Reshaping an antibody Fv against a LexA DNA-binding domain

The target is a Domibacillus protein containing a LexA repressor DNA-binding domain. The site is largely helical, with hydrophobic patches set among charged side chains, and the binder is an antibody Fv. All structures and binding effects here come from computation, not from measurement.

Target sequence: MLKQLSARQQKMLLYINEFVRTKNYPPTIREIGEAVELKSASTVKGHLDRLKESGYVTWEDRKPRTLRVTEKFIL

Starting Fv: VH: QVQLVQSGAEVKKPGESVKVSCKASGYTFTDYTMHWVRQAPGQGLEWMGWIIPNNGETQYNEKFKGRVTITADKSTSTAYMELSSLRSEDTAVYYCARYSIDDNYWGQGTTVTVSS VL: DIQMTQSPSSLSASVGDRVTITCKASQNILSLLAWYQQKPGKAPKLLISSANTLQSGVPSRFSGSGSGTDFTLTISSLQPEDFATYFCQQLIKTTWTFGQGTKVEIK

Backbone model:
């Protein structure tokens, strides 16, 4: 059984997905934090790491602006 | 301040087409998906489709896929919805709506009446 | 696709009554549900996002709860300006679907 997503994590996924769809590049950590009312970049990164572990987002290490939501959420 | 201003009311006959405009202001038009939703008299809301103005990508409700065309003009920050082969059951108020995660802004609505 | 079913379709209530409206999704939509209020001749107005987040300027007598498939909008003490139609919307998909609406009328 998949781990349940927090309300904030659900909001992060919606935000990232819409941002990438409309702008064709991912938001920064700061932009994500502002959208979900988190001031700490490390807290945002912690949520993103957990979302990646759960298969909801992916990115390429050391490549900027490769964050995207996976088909696990969009489907 | 975000505003979506739609074109005026239309009266049409069955078989004709209607094109409704939605002029956006107060935000960067290409940053947000624009949706079209209609509401027949006394009925609920029915989603028609969306457009991503930045690249022109669209998706339509299958119910309307053969009859609806959604476009956007980036130079005028205006979205359009065209519905063809009109029937009396297409009589409704048509809305544009800008999606964002914590809010949706709606146009004032455009009444389209289809009568013989 | 995801179907949204509201209950009841209409209700009659008096000023001061507690009103409860439910919305059921045909599949898990997490907490990604919005509630709208619509008055005749007006565009819908967003009341609640993310199932329970009250929008700015919306009176605190409105509240939302639920997650997964079952959601509730509550008006704790109905006021004259609250007589309107209310509907829910899922936001987990970009293809929007709405509940059929609940008309709240004066008893």
């Amino acid at each position: 059984m998949l781990k349940q997503l927090s309300a904030r994590q659900q909001k992060m996924l919606l935000y990232i997905n819409e941002f990438v769809r409309t702008k064709n590049y991912p938001p920064t950590i700061r932009e994500i934090g502002e959208a979900v009312e988190l001031k700490s970049a490390s807290t945002v990164k912690g949520h993103l790491d957990r979302l990646k572990e759960s298969g909801y987002v992916t990115w390429e290490d050391r490549k900027p602006r490769t964050l995207r939501v996976t088909e696990k959420f969009i489907l | 301040q975000v505003q979506l201003v739609q074109s005026g009311a239309e009266v049409k006959k069955p078989g004709e087409s209607v094109k409704v405009s939605c002029k956006a202001s107060g935000y960067t038009f290409t940053d947000y998906t624009m949706h079209w939703v209609r509401q027949a008299p006394g009925q609920g809301l029915e989603w028609m489709g969306w457009i991503i103005p930045n690249n022109g990508e669209t998706q339509y409700n299958e119910k309307f896929k053969g009859r609806v065309t959604i476009t956007a003009d980036k130079s005028t920050s205006t979205a359009y919805m065209e519905l063809s082969s009109l029937r009396s059951e297409d009589t409704a108020v048509y809305y544009c709506a800008r999606y964002s995660i914590d809010d949706n802004y709606w146009g004032q609505g455009t009444t389209v009446t289809v009568s013989s | 696709d995801i179907q949204m079913t509201q209950s009841p379709s209409s209700l009659s209530a008096s000023v001061g009554d507690r009103v409860t409206i439910t919305c059921k999704a045909s599949q898990n939509i997490l907490s990604l549900l919005a509630w709208y209020q619509q008055k005749p001749g007006k565009a819908p107005k967003l009341l609640i996002s993310s199932a329970n987040t009250l929008q700015s300027g919306v009176p605190s007598r409105f509240s939302g709860s639920g997650s997964g498939t079952d959601f509730t909008l509550t008006i704790s003490s109905l006021q004259p300006e609250d007589f309107a139609t209310y509907f829910c919307q899922q936001l987990i998909k970009t293809t929007w679907t709405f509940g059929q609406g609940t008309k709240v009328e004066i008893k």

Numbering runs sequentially along each chain, and residues without a heavy or light label belong to the target. At the start, heavy I101 lies against K11, L14 and Y15, while heavy D102 and heavy D31 form salt bridges with K11 and K23. Heavy T33 and heavy Y99 meet E18, and heavy CDR-H2 covers R21 and T22. Light CDR-L1 sits over Q10, L14 and F73. Each mutant is built on and compared with the template, meaning the best design so far.

Compared with the starting Fv, the mutant carrying light T94Y shows a gain in predicted affinity. The threonine, in CDR-L3, only rests against R21. Tyrosine keeps that contact, reaches E18 and hydrogen-bonds to it, probably a good fit because a ring can lie along both side chains while its hydroxyl serves the carboxylate. Heavy T33 also gains a backbone hydrogen bond with E18, though light L32 leaves Q10. This becomes the template.

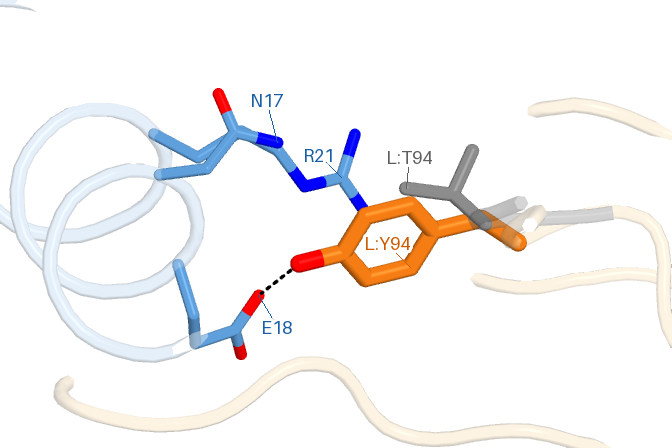
Light T94Y beside target N17, E18 and R21, with the old side chain gray, the new one orange and target residues blue. These views use one predicted model apiece and draw its polar contacts as dashes; only those that persist from model to model count as bonds in the text.

With light L91F + light Y94F, predicted affinity falls far below the template's. The model cannot place this Fv reliably, so there are no new contacts to read. Phenylalanine lacks the hydroxyl that light Y94 offers E18, and the other swap adds bulk where leucine only grazes L14. Either could be responsible, and neither is kept.

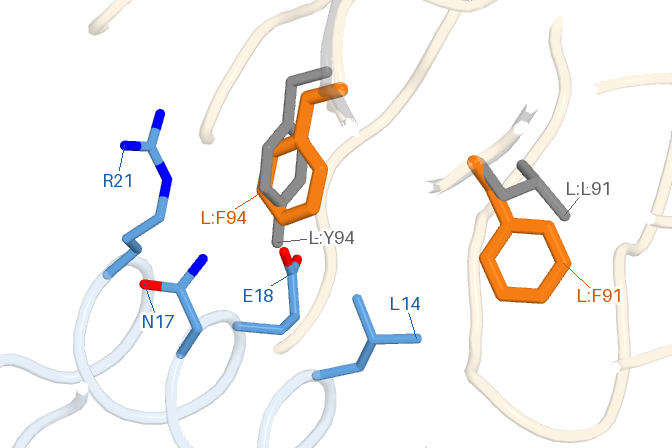
Light Y94F and light L91F with target L14, N17, E18 and R21.

After heavy D31E + light Y94F, computed affinity stands far below the template's. Again no dependable complex emerges. Heavy D31 in CDR-H1 pairs with K23 and makes a backbone hydrogen bond to T22; glutamate preserves the charge but lengthens the reach. Light Y94F is common to both collapses, which casts suspicion on the missing hydroxyl, although that swap is not tested alone.

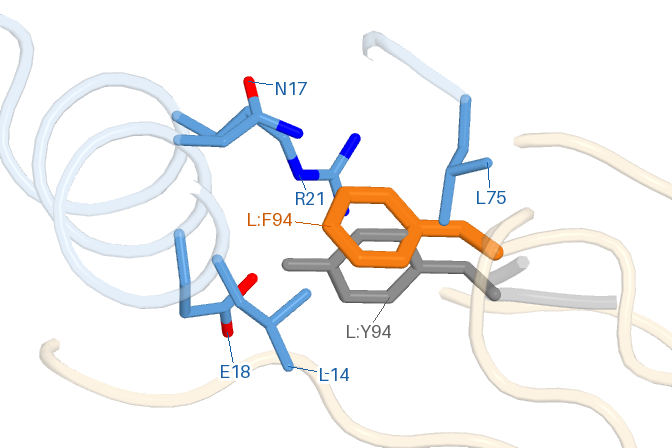
Light Y94F with target L14, N17, E18, R21 and L75.

Against the template, light L30W + light S50I brings a predicted gain in affinity. Light L30 touches Q10 and F73, and tryptophan extends that footprint to L5 and Y56, as a broad ring might on a largely hydrophobic patch. In CDR-L2, light position 50 trades a glancing contact with K11 for one with A7. Heavy Y99 loses E18 and heavy I101 loses Y15. The tryptophan looks the likelier contributor, but the swaps are not separated, and both enter the template.

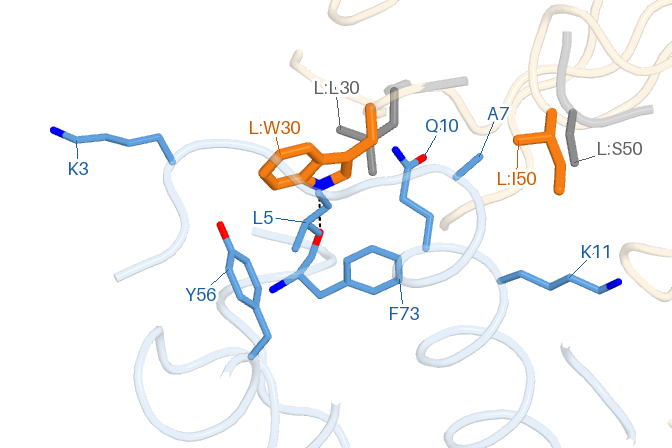
Light L30W and light S50I among target K3, L5, A7, Q10, K11, Y56 and F73.

With heavy W50D + light Y94D, modelled affinity decreases relative to the template. Both aspartates form salt bridges with R21, which looks attractive, but the rings that lay against that arginine are gone, as are the contacts of light position 94 with E18. Heavy D31 and heavy T33 lose backbone hydrogen bonds and light L32 leaves L14, while heavy Y99 and heavy I101 recover their lost contacts. Exposed salt bridges probably repay too little for the lost packing, especially with acidic E18 nearby. The template stays.

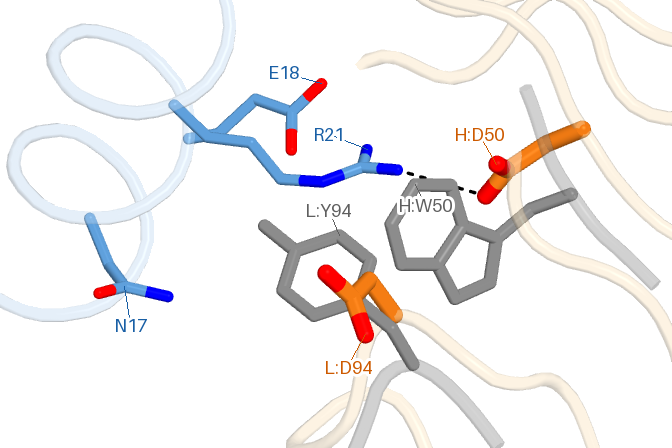
Light Y94D and heavy W50D near target N17, E18 and R21.

Predicted affinity after heavy Y32R + heavy I101Q + light S31R + light L91E stands below the template's. The Fv docks differently. Heavy position 101 leaves K11 and L14 for R21, and light position 31 gives up its backbone hydrogen bond to Q10 and just brushes E71. Heavy R32 hydrogen-bonds to the T22 backbone, and light E91 makes a backbone hydrogen bond with R68. Replacing hydrophobic residues near L14 with polar ones may undo the original seating, but no single swap can be blamed.

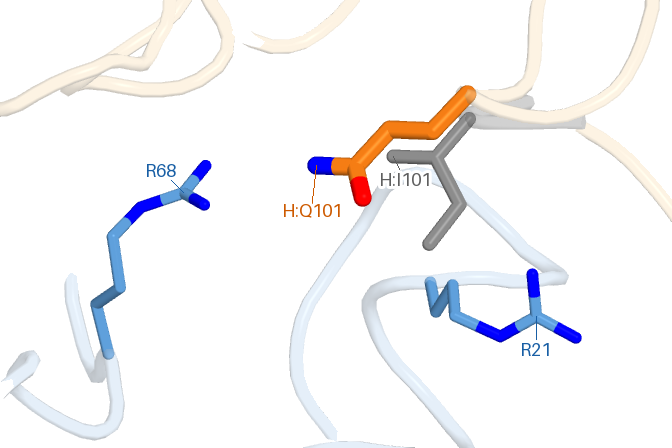
Heavy I101Q with target R21 and R68, the old binder superposed on the new pose.

Relative to the template, light Y94Q shows essentially no change in predicted affinity. Glutamine still hydrogen-bonds to E18 and leans on R21, though it no longer packs against E18. Heavy T33 loses its backbone bond to E18, and heavy I101 regains Y15. The ring thus seems dispensable provided a neutral side chain can reach and bond to E18. Tyrosine is retained.

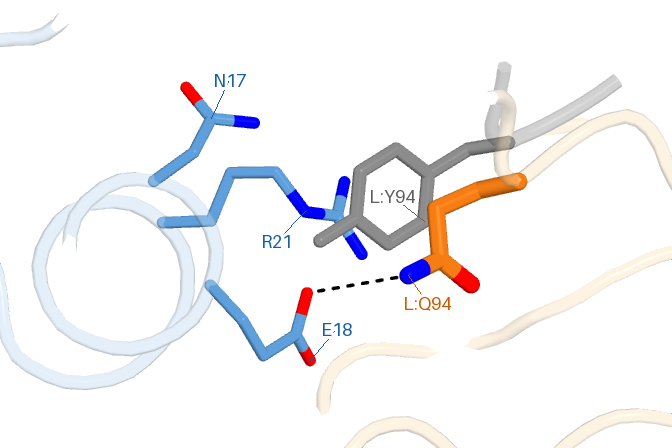
Light Y94Q beside target N17, E18 and R21.

With heavy I101T + light S31R, computed affinity drops far below the template's. The pose shifts here too: the smaller, more polar threonine is off K11 and L14 and only skims R21, while the arginine engages E71 in place of Q10. Both displaced mutants lose heavy I101 and carry light S31R, so a missing hydrophobic anchor and an oversized cation at Q10 are equally plausible causes. Neither swap goes forward.

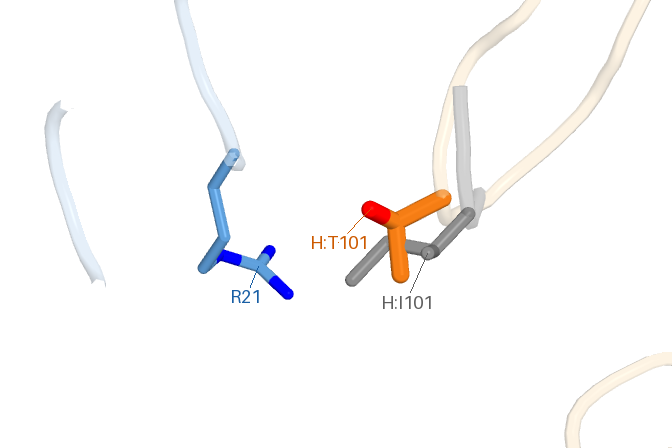
Heavy I101T with target R21, the old binder overlaid on the new pose.

After heavy Y32W + heavy N55R, predicted affinity stands above the template's. Heavy Y32 is at the fringe of E18 and T22, whereas the larger tryptophan settles against E18. Heavy N55 in CDR-H2 hardly reaches R21, whereas arginine hydrogen-bonds to the R21 backbone and to N24. Heavy Y99 returns to E18 and heavy I101 to Y15. Both swaps turn marginal contacts into closer ones, which may explain the gain, and the pair joins the template.

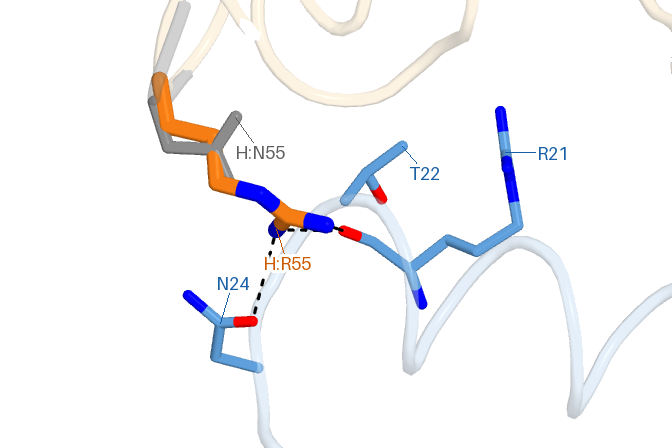
Heavy N55R near target R21, T22 and N24.

Compared with this template, light Y94R shows a predicted loss of affinity. Arginine replaces the tyrosine's hydrogen bond to E18 with a salt bridge, but it also lies against R21, bringing like charges together, and heavy T33 loses a hydrogen bond to R21. Position 94 faces an acid and a base at once, so either charge probably meets repulsion along with attraction. Tyrosine stays.

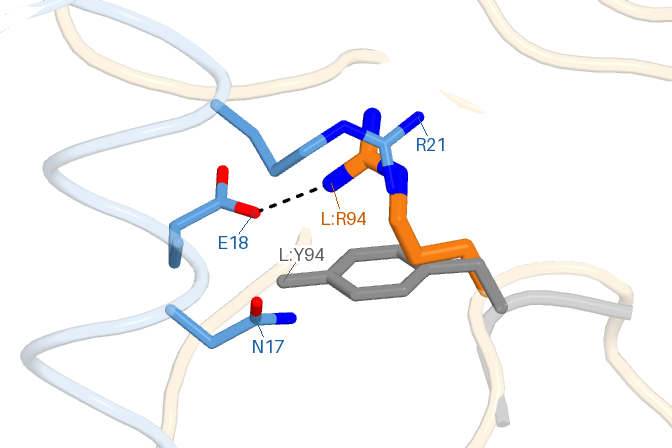
Light Y94R beside target N17, E18 and R21.

With light L33V + light I92L, modelled affinity roughly matches the template's. Light position 33 has no persistent target contact with either side chain. In CDR-L3, leucine keeps the isoleucine's contact with I74 and adds F73, but this exchange of similar hydrophobes brings no evident benefit. The template is unchanged.

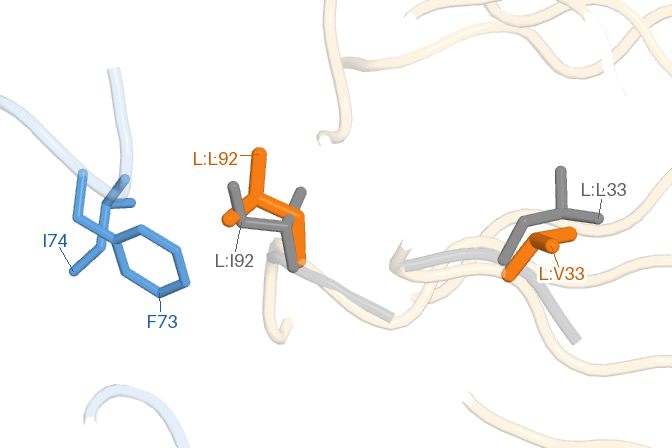
Light I92L and light L33V, with target F73 and I74.

Computed affinity after heavy S100H + heavy N104Q + light L33V + light I92L stands above the template's. The light swaps make the same contacts as before, and were neutral by themselves, so the heavy pair seems to make the difference, alone or in concert with them. Yet neither CDR-H3 position touches the target steadily, before or after, so direct contacts do not explain it. An effect on loop shape is possible: heavy W32 now reaches Y15 and light Y94 hydrogen-bonds to R21, while heavy D31 loses its backbone bond to T22. All four swaps are carried forward.

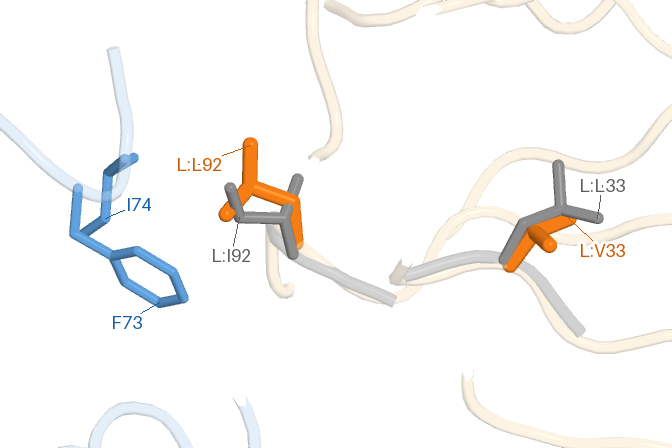
Light I92L and light L33V, shown with target F73 and I74.

Against the template, heavy Y99F shows no real change in predicted affinity. Phenylalanine lies against E18 just as tyrosine does, suggesting that this hydroxyl matters little. Nearby, heavy I101 picks up A35, light A51 takes over A7 from light I50, and light Y94 loses its bond to R21. The template keeps heavy Y99.

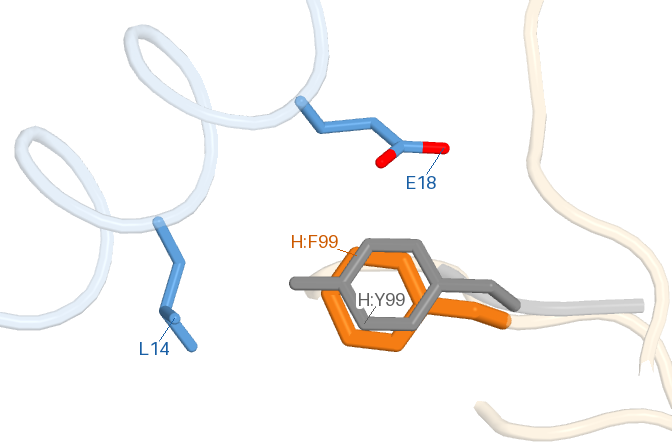
Heavy Y99F with target L14 and E18.

With heavy I52L + heavy Y99F + light S31Y + light L91Y, predicted affinity decreases sharply relative to the template. No trustworthy docking is found. Heavy Y99F is tolerated alone, which points toward the other swaps. Heavy I52 fits against R21 and T22, light S31 hydrogen-bonds to Q10 through backbone and side chain, and light L91 sits at the edge of L14. Large rings at the two light positions could crowd the interface, but this is conjecture, and the mutant is set aside.

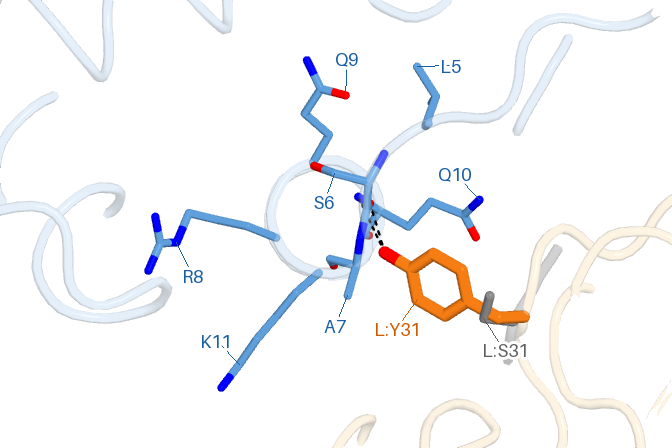
Light S31Y beside the target stretch from L5 to K11.

After heavy R55V, modelled affinity stands about level with the template's. Valine gives up the hydrogen bond to the R21 backbone and only brushes T22 and N24, while light Q27 gains a bond to the I74 backbone. The arginine appears dispensable in this setting, hinting that heavy W32 mattered more in their joint gain. The template keeps heavy R55.

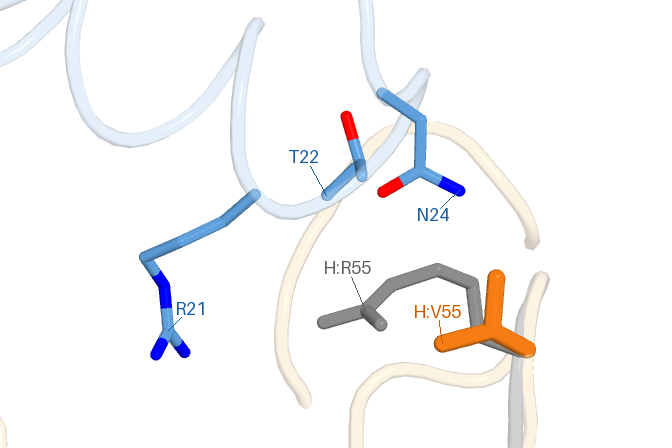
Heavy R55V near target R21, T22 and N24.

The best design overall carries heavy Y32W + N55R + S100H + N104Q and light L30W + L33V + S50I + I92L + T94Y. Its interface is modelled with confidence, and its predicted affinity is far above that of the starting Fv.

Final Fv: VH: QVQLVQSGAEVKKPGESVKVSCKASGYTFTDWTMHWVRQAPGQGLEWMGWIIPNRGETQYNEKFKGRVTITADKSTSTAYMELSSLRSEDTAVYYCARYHIDDQYWGQGTTVTVSS VL: DIQMTQSPSSLSASVGDRVTITCKASQNIWSLVAWYQQKPGKAPKLLISIANTLQSGVPSRFSGSGSGTDFTLTISSLQPEDFATYFCQQLLKYTWTFGQGTKVEIK

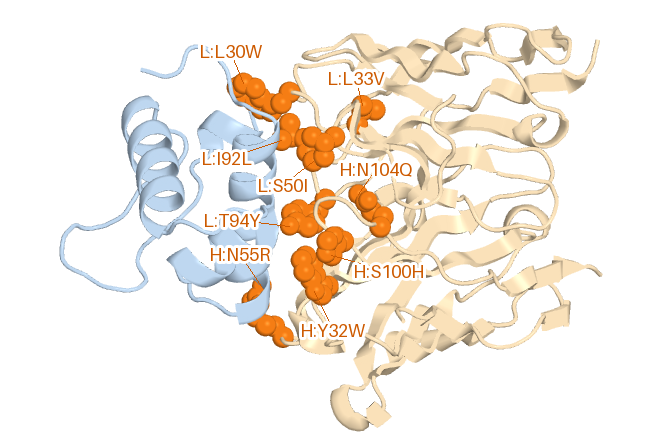
The whole final complex, with the target pale blue, the binder pale orange and side chains that differ from the start as orange spheres.

The predictions favor a long, neutral hydrogen-bonding side chain, tyrosine or glutamine, at light 94, facing E18 and R21. Around that pair they favor aromatic cover from heavy W32, heavy W50 and either tyrosine or phenylalanine at heavy 99. Across the site, the preferred design spreads light W30 over L5, Q10, Y56 and F73, with leucine or isoleucine at light 92 against I74. It retains hydrophobic heavy I101 on K11, L14 and Y15, small polar light S31 at Q10, and aspartates at heavy 31 and 102 opposite K23 and K11. Heavy 55 is permissive, and CDR-H3 residues that miss the target may still matter.

The predictions disfavor charge at light 94, even when it makes a salt bridge. On weaker evidence, since these swaps come only in combinations, they also argue against phenylalanine there, polar replacements for heavy I101, bulky residues at light 31, and aromatic or acidic ones at light 91.